Side-chain changes in a nanobody designed against a GSKIP domain-containing protein

The target was a GSKIP domain-containing protein from Flavobacteriales, with this sequence: MRWIENIPNKNFTINVYRHQEHYILKFEAGPMEQTYKIPMGLRPDLEAATQILTPEFLEEVRLQFNSMYLSLKKELDKS

The starting nanobody, numbered sequentially rather than by an antibody scheme, was: QVQLQESGGGLVQAGESLRLSCAASGGTLSRYTVGWFRQAPGKEREFVASIIWSRGSTYAMDFVKGRFTISRDNSKNTLYLQMNSLKPEDTAVYYCAASGLRLLVMEPELYDYWGQGTQVTVSS

Folding the sequences together gives this model.
Amino acid sequence: MRWIENIPNKNFTINVYRHQEHYILKFEAGPMEQTYKIPMGLRPDLEAATQILTPEFLEEVRLQFNSMYLSLKKELDKS
Amino acid sequence: QVQLQESGGGLVQAGESLRLSCAASGGTLSRYTVGWFRQAPGKEREFVASIIWSRGSTYAMDFVKGRFTISRDNSKNTLYLQMNSLKPEDTAVYYCAASGLRLLVMEPELYDYWGQGTQVTVSS
Repeated sequence: MRWIENIPNKNFTINVYRHQEHYILKFEAGPMEQTYKIPMGLRPDLEAATQILTPEFLEEVRLQFNSMYLSLKKELDKS
Repeated sequence: QVQLQESGGGLVQAGESLRLSCAASGGTLSRYTVGWFRQAPGKEREFVASIIWSRGSTYAMDFVKGRFTISRDNSKNTLYLQMNSLKPEDTAVYYCAASGLRLLVMEPELYDYWGQGTQVTVSS
């Protein structure tokens, strides 16, 4: 897996990698990560791959992190 | 783990300034988003501002934008809220809180650790 770049964002750490025939977009938010593997057959270059980073998509990623954290916290709080 | 203690509240006149402090002990804040909430009598706790400690990214609600500034001092493990041009509607108990979800979190249920609060009263 080869790192390509960090995409600036005030909320997330967003890193782009290349692995085999995919672009890998990795979001990090504390104890959790979301990874999106994008076939180059669908998005043939970096610019095309990063076009998925719309405001609407980023808001969905944020809400998913919120839900993931609540689920994790609920299990950790049982102890 | 981390314990939070607010200070700096008090009684002030409209138009004056206050600086709130939130000292952390029992751990560093470097893995957290840290923020300020407030609760006026008879109202729900509302989000004021937050900062992702490691990144320095901040967000503040529109009703305080331009008047309140959130900041941090890593060496003192302390969060600040500089409150300028205070209005009577800013009267509330102010709480600091920390979340392990390292995003600009606005939702109080996503915050894990809470201070006990400091009263701010703004008279007209």

All structures and binding outcomes described here were predicted by computation and have not been measured.

The first mutant carried Asp112Pro in the binder's CDR3 loop and was predicted to bind less strongly than the starting design, which remained the template, the best design so far. Asp112 had packed against and hydrogen-bonded to the target's Tyr69 and formed a salt bridge with its Lys73. Proline can make neither polar interaction, although the mutant could not be placed reliably enough to show what was lost.

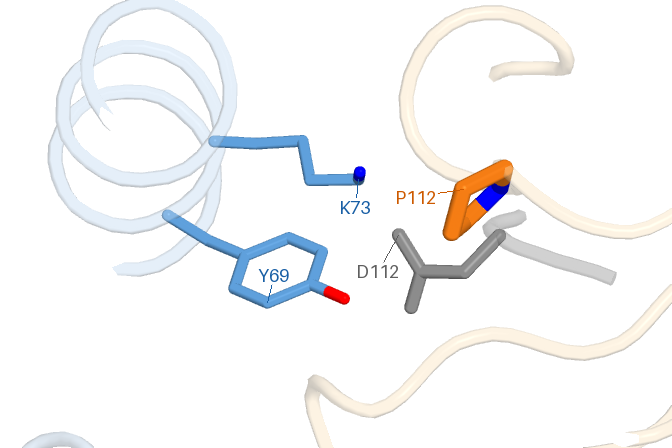
Asp112Pro is shown near Tyr69 and Lys73, with the old side chain gray, the new one orange and target residues blue. The close-ups each come from a single predicted structure, whose polar contacts are dashed; the text counts only contacts that most of the models share.

With Leu103Met in CDR3, predicted binding rose. Leu103 had lain against the target's Asn11, Phe12, Ala29 and Phe65, and methionine kept the last three while exchanging Asn11 for Arg62. The binder's Arg102 gained a backbone hydrogen bond to target Ala29, although its Leu101 lost contact with Ala29 and Asn66. A flexible, unbranched side chain may have fitted this largely nonpolar site better. This mutant became the template.

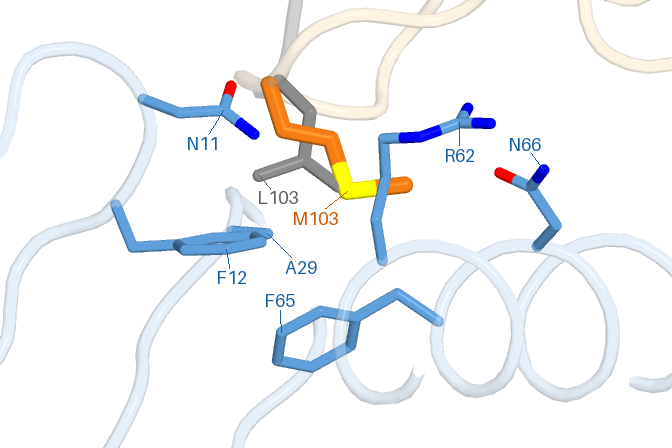
Leu103Met is shown among target Asn11, Phe12, Ala29, Arg62, Phe65 and Asn66.

The binder bearing Ile52Pro in CDR2 and Tyr111Pro in CDR3 was predicted to engage the target less tightly than the template did. Position 52 lost its packing on target Asn11, while position 111 only grazed target Lys73 before and after. The binder's Arg55 and Ser57 also lost hydrogen bonds to the target's Asn9, Thr13 and Lys10. Proline restricts the backbone and may have distorted CDR2, but the two changes could not be judged separately.

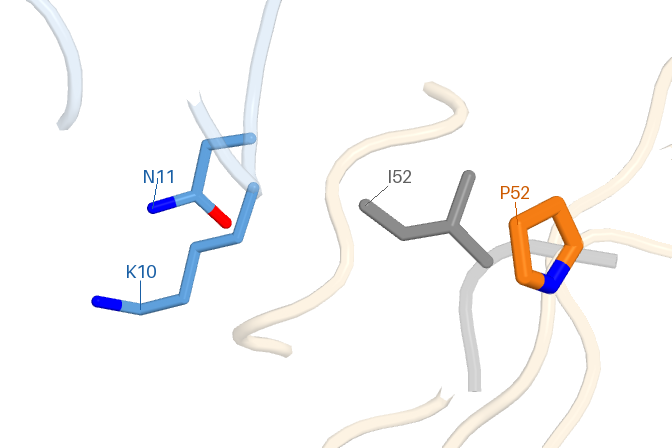
Ile52Pro is shown near target Lys10 and Asn11.

Asp112Leu was predicted to disfavor complex formation. Leucine packed against target Lys73 but gave up the salt bridge and the contacts with target Tyr69. Since proline had also fared worse here, the site appeared to need a carboxylate, which can both pair with a lysine and accept a hydrogen bond from a tyrosine.

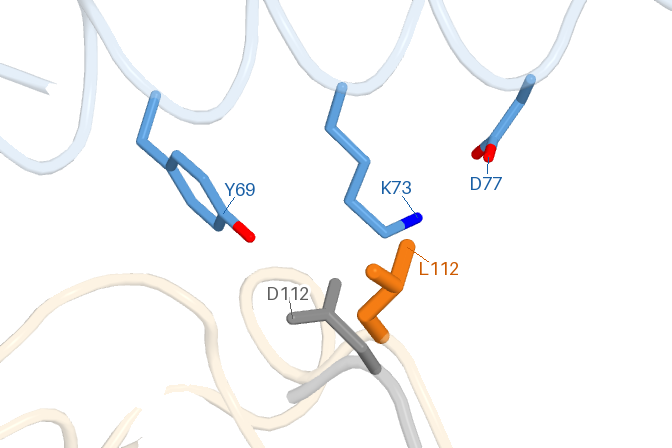
Asp112Leu is shown with target Tyr69, Lys73 and Asp77.

Judged against the template, the Leu110His mutant's predicted hold on the target was far looser. Leu110, in CDR3, had rested on Asn66 and Leu70 of the target's helical surface, and the mutant yielded no dependable binding arrangement. A flat, polar imidazole was probably a poor replacement for an aliphatic side chain lying against a leucine.

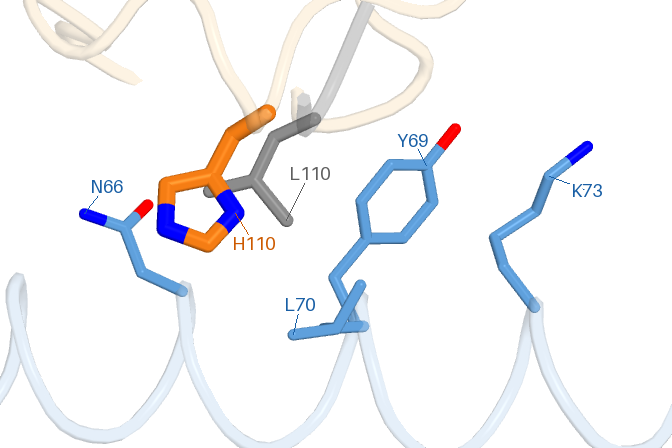
Leu110His is shown beside target Asn66, Tyr69, Leu70 and Lys73.

With Tyr59Trp in CDR2 and Leu101Trp in CDR3, the binder was expected to bind much worse. In the template, Tyr59 had no consistent contact with the target, whereas Leu101 packed against target Tyr69. The mutant's position on the target was uncertain. A bulky indole may have crowded the interface at 101, but neither change was tested alone.

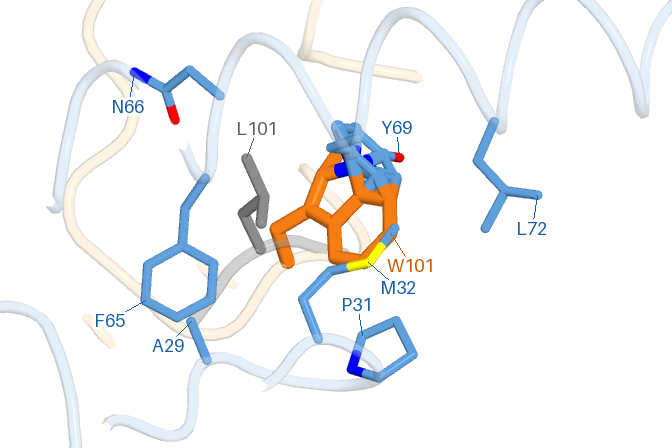
Leu101Trp is shown with target Ala29, Pro31, Met32, Phe65, Asn66, Tyr69 and Leu72.

The mutant carrying Leu104Glu and Leu110Ile, both in CDR3, was predicted to bind more strongly than the template. Glu104 kept the backbone hydrogen bonds to target Asn11 and Arg62 but lost leucine's packing on Arg62, and it formed no salt bridge. Ile110 stayed on target Asn66 and Leu70 and added Tyr69, while the binder's Leu101 gained contacts with target Ala29 and Met32. Fuller nonpolar packing may have helped, though the credit belonged to the pair. Both changes entered the template.

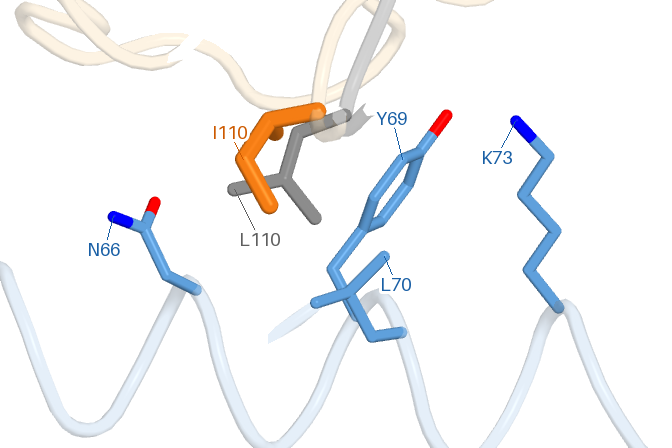
Leu110Ile is shown beside target Asn66, Tyr69, Leu70 and Lys73.

With Met106Asp in CDR3, predicted binding fell. Both residues made only glancing contact with target Arg62, so the new negative charge found no salt bridge there. The binder's Glu109 even gained a backbone hydrogen bond to target Lys73, and the contacts did not explain the decline.

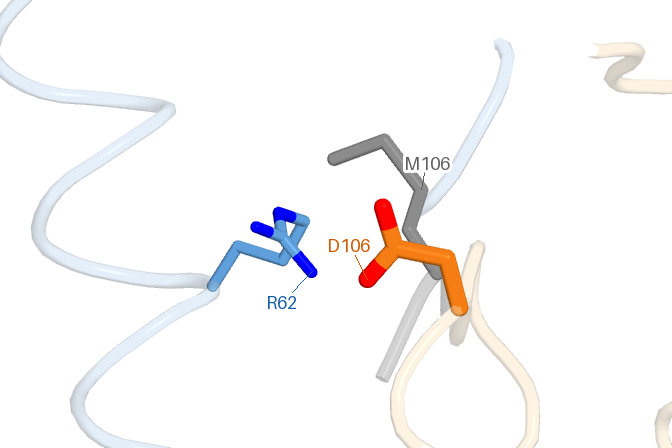
Met106Asp is shown near target Arg62.

The binder bearing Arg55Met in CDR2 was predicted to engage the target less tightly. Arg55 had hydrogen-bonded to the backbone of Asn9, in a target loop, and to Thr13, on the adjoining strand. Methionine merely brushed Asn9 and Lys10, and the binder's Glu104 lost its backbone bond to target Asn11. Methionine is long but has no side-chain hydrogen-bond donors, which suggested that arginine's guanidinium group was what mattered.

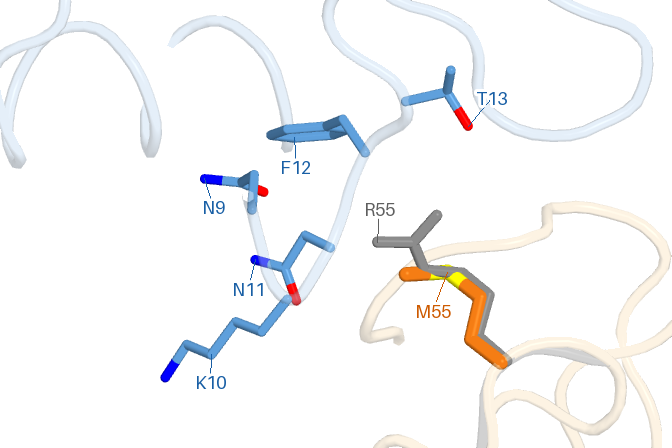
Arg55Met is shown with target Asn9, Lys10, Asn11, Phe12 and Thr13.

Ser57Gln in CDR2 was predicted to leave complex formation essentially unaffected, and the template was kept. Glutamine still packed on target Lys10 but lost serine's hydrogen bond to its backbone. The binder's Thr58 and Arg55 also lost bonds, to target Lys10 and Thr13 respectively, while its Arg55 and Tyr59 gained bonds to target Asn11. These exchanges may have roughly cancelled.

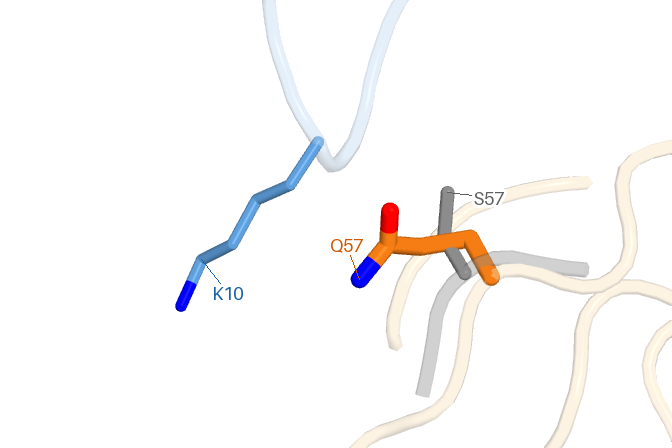
Ser57Gln is shown beside target Lys10.

The Met103Asn mutant's predicted hold was neither firmer nor looser than the template's, and methionine was retained. Asparagine gave up the packing on target Phe12, Ala29, Arg62 and Phe65, but hydrogen-bonded to Asn66 and the Arg62 backbone. Other contacts shifted too, including loss of the salt bridge between the binder's Glu107 and target Arg62. The site evidently offered polar partners, which may have made up for the lost packing.

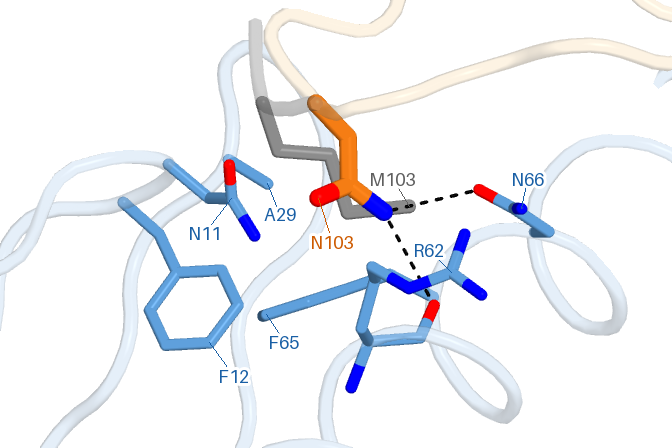
Met103Asn is shown among target Asn11, Phe12, Ala29, Arg62, Phe65 and Asn66.

With Arg102Pro and Tyr111Leu in CDR3, the binder was expected to bind much worse. Arg102 had packed on target Gly30 and made a backbone-to-backbone hydrogen bond with Ala29, while Tyr111 had scarcely met the target. No trustworthy complex emerged for the mutant. Proline lacks a backbone NH and may have disrupted the pairing with Ala29, but the loss of Tyr111 could equally have been responsible.

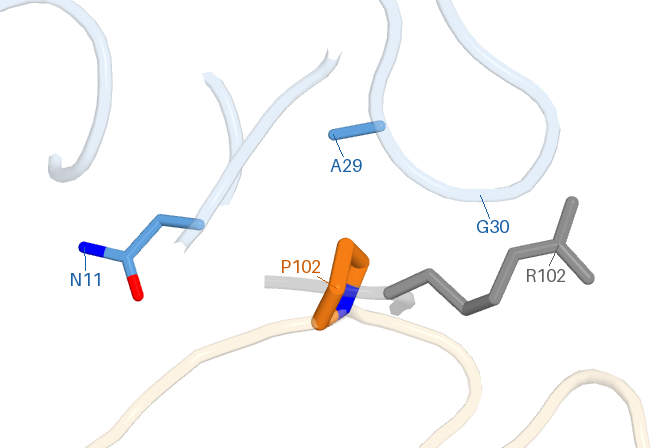
Arg102Pro is shown near target Asn11, Ala29 and Gly30.

The Met103Gln mutant was predicted to bind more strongly than the template. Glutamine kept methionine's packing on target Phe12, Arg62 and Phe65, losing only Ala29, and added hydrogen bonds to Asn66 and the Arg62 backbone. Leucine and methionine had offered packing alone, and the shorter asparagine hydrogen bonds alone. Glutamine's extra methylene group apparently allowed an amide to provide both. This mutant became the template.

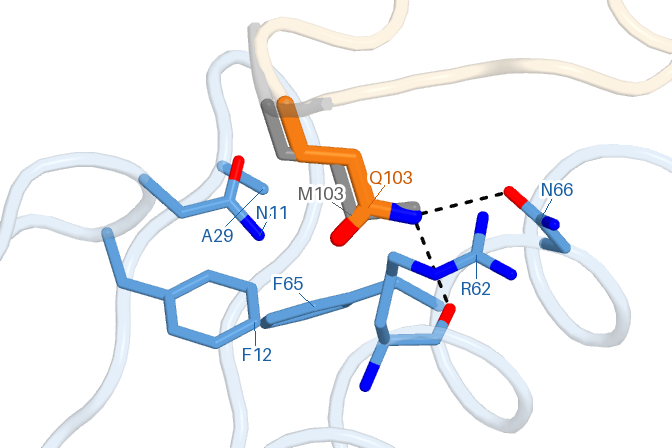
Met103Gln is shown among target Asn11, Phe12, Ala29, Arg62, Phe65 and Asn66.

With Val105Asp in CDR3, predicted binding fell. Valine had hardly reached target Arg62 and Asn66, whereas aspartate formed a salt bridge with the first and a hydrogen bond with the second. However, the binder's Arg102 lost its backbone bond to target Ala29, its Leu101 left Met32, and its Tyr59 lost a bond to Lys10. The local gain seemed to cost more elsewhere in the interface.

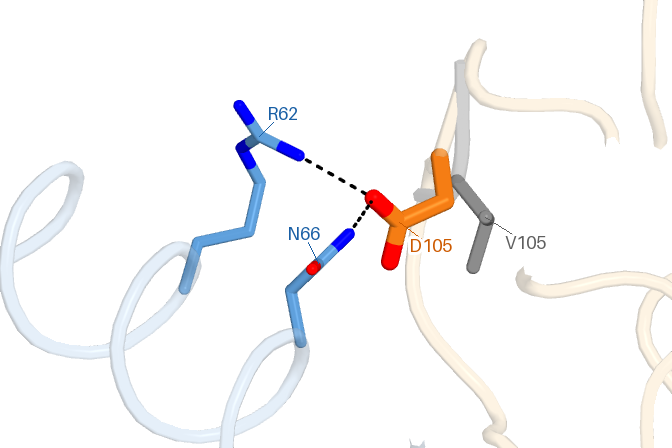
Val105Asp is shown with target Arg62 and Asn66.

The binder bearing Thr58Glu in CDR2 was predicted to engage the target about as tightly as the template, which was kept. Both residues hydrogen-bonded to target Lys10 through their own backbone, and the binder's Tyr59 gained a bond to target Asn11. A main-chain contact needs no particular side chain, which probably explained the tolerance.

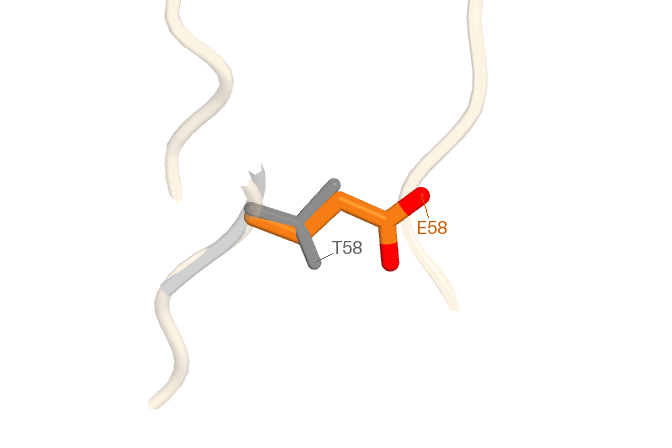
Thr58Glu is shown, with no target residue close enough to be drawn.

Tyr111His was predicted to disfavor complex formation strongly. Both side chains lay at the fringe of the interface, just reaching target Lys73, and the only contact lost was between the binder's Leu101 and target Met32. This did not account for so large an effect. Tyr111 may have supported the shape of CDR3, an idea consistent with the poorer predictions for both double mutants that replaced it.

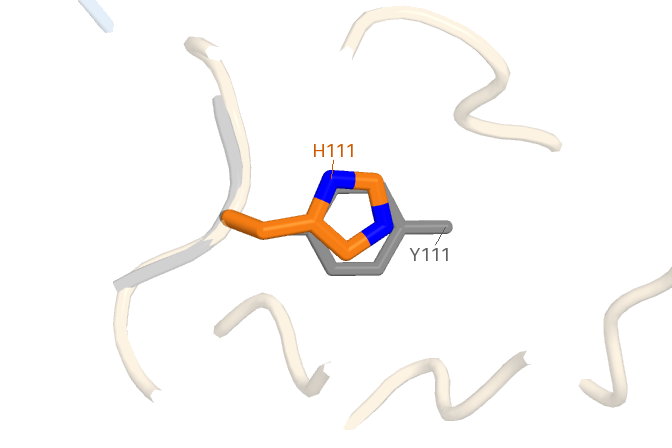
Tyr111His is shown, with no target residue near enough to appear.

With Arg55Val and Arg102Tyr together, the mutant's predicted hold was far looser than the template's, and the binder sat differently on the target. Arg55 had hydrogen-bonded to target Asn9, Lys10 and Thr13, but Val55 lay against Leu70. Tyr102 left target Ala29 and Gly30 for Asn66, Tyr69 and Leu70. These new contacts belonged to another binding arrangement, and the shift could not be assigned to either change.

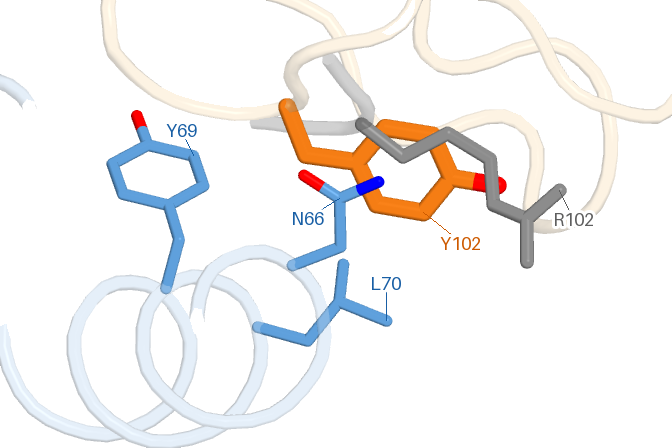
Arg102Tyr is shown with target Asn66, Tyr69 and Leu70, with the old binder laid onto the new pose.

With Tyr59Ala, the binder was expected to bind about as well as before, and the template was retained. Tyr59 had packed on target Lys10 and hydrogen-bonded to its backbone, whereas alanine made no lasting contact. These interactions apparently contributed little, perhaps because neighboring CDR2 residues also held Lys10.

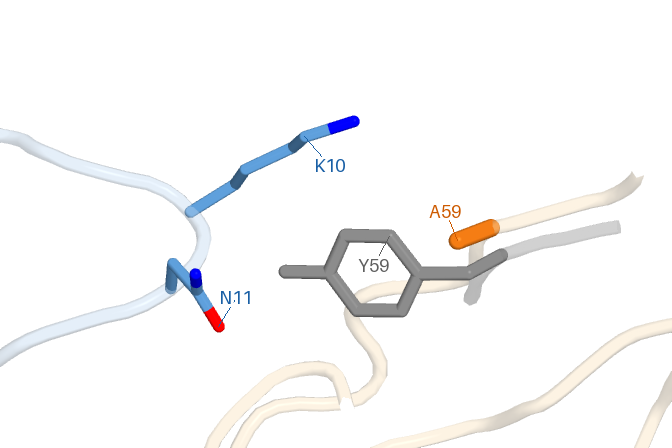
Tyr59Ala is shown near target Lys10 and Asn11.

The mutant carrying Thr58Gly and Leu101Ile was predicted to bind less strongly than the template. Gly58 lost the backbone hydrogen bond to target Lys10, and the binder's Tyr59 also let go of that residue. Ile101 kept leucine's packing on target Ala29, Met32, Phe65 and Tyr69 but lost Asn66. Glycine may have made CDR2 too flexible, or isoleucine's branching may have fitted less well, and the pair did not distinguish these possibilities.

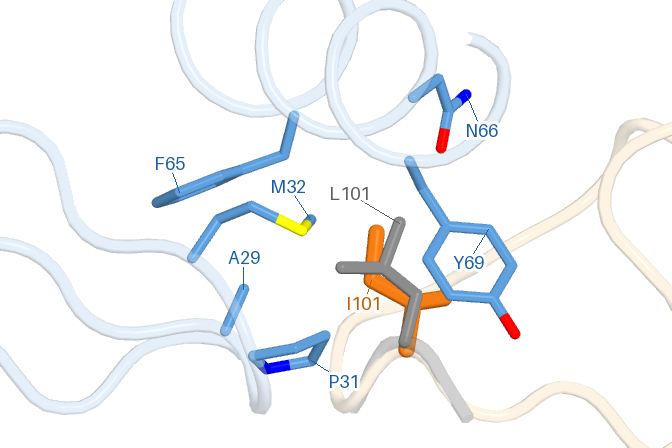
Leu101Ile is shown with target Ala29, Pro31, Met32, Phe65, Asn66 and Tyr69.

The best design overall therefore differed from the start by Leu103Gln, Leu104Glu and Leu110Ile. It was predicted to bind far better than the starting nanobody, although confidence in its modelled interface was only moderate. Its sequence was: QVQLQESGGGLVQAGESLRLSCAASGGTLSRYTVGWFRQAPGKEREFVASIIWSRGSTYAMDFVKGRFTISRDNSKNTLYLQMNSLKPEDTAVYYCAASGLRQEVMEPEIYDYWGQGTQVTVSS

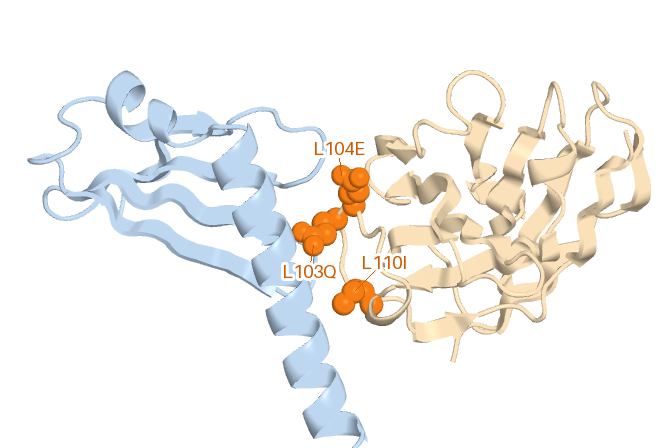
The final complex is shown with the target pale blue, the binder pale orange and the side chains that differ from the start as orange spheres.

The predictions favored a binder whose CDR3 covered the target's helical surface from Arg62 to Lys73 and the nearby Ala29. At binder position 103 they favored glutamine, long enough to pack on target Phe12 and Phe65 and polar enough to bond with Arg62 and Asn66. Aliphatic residues suited positions 101 and 110, around target Tyr69, and aspartate at 112 suited Tyr69 and Lys73. The best design also kept backbone bonds from 102 and 104 and a salt bridge from Glu107 to target Arg62. In CDR2, arginine at 55 was favored as a donor to the target's Asn9 to Thr13 segment, while positions 57 to 59 each tolerated a single change.

The predictions argued against nonpolar residues at binder positions 55 and 112, histidine at 110, and aspartate at 105 or 106, even where it made a salt bridge. Every mutant containing a new proline or tryptophan fared worse, although most carried a second change. They also favored keeping Tyr111, despite its minimal contact with the target.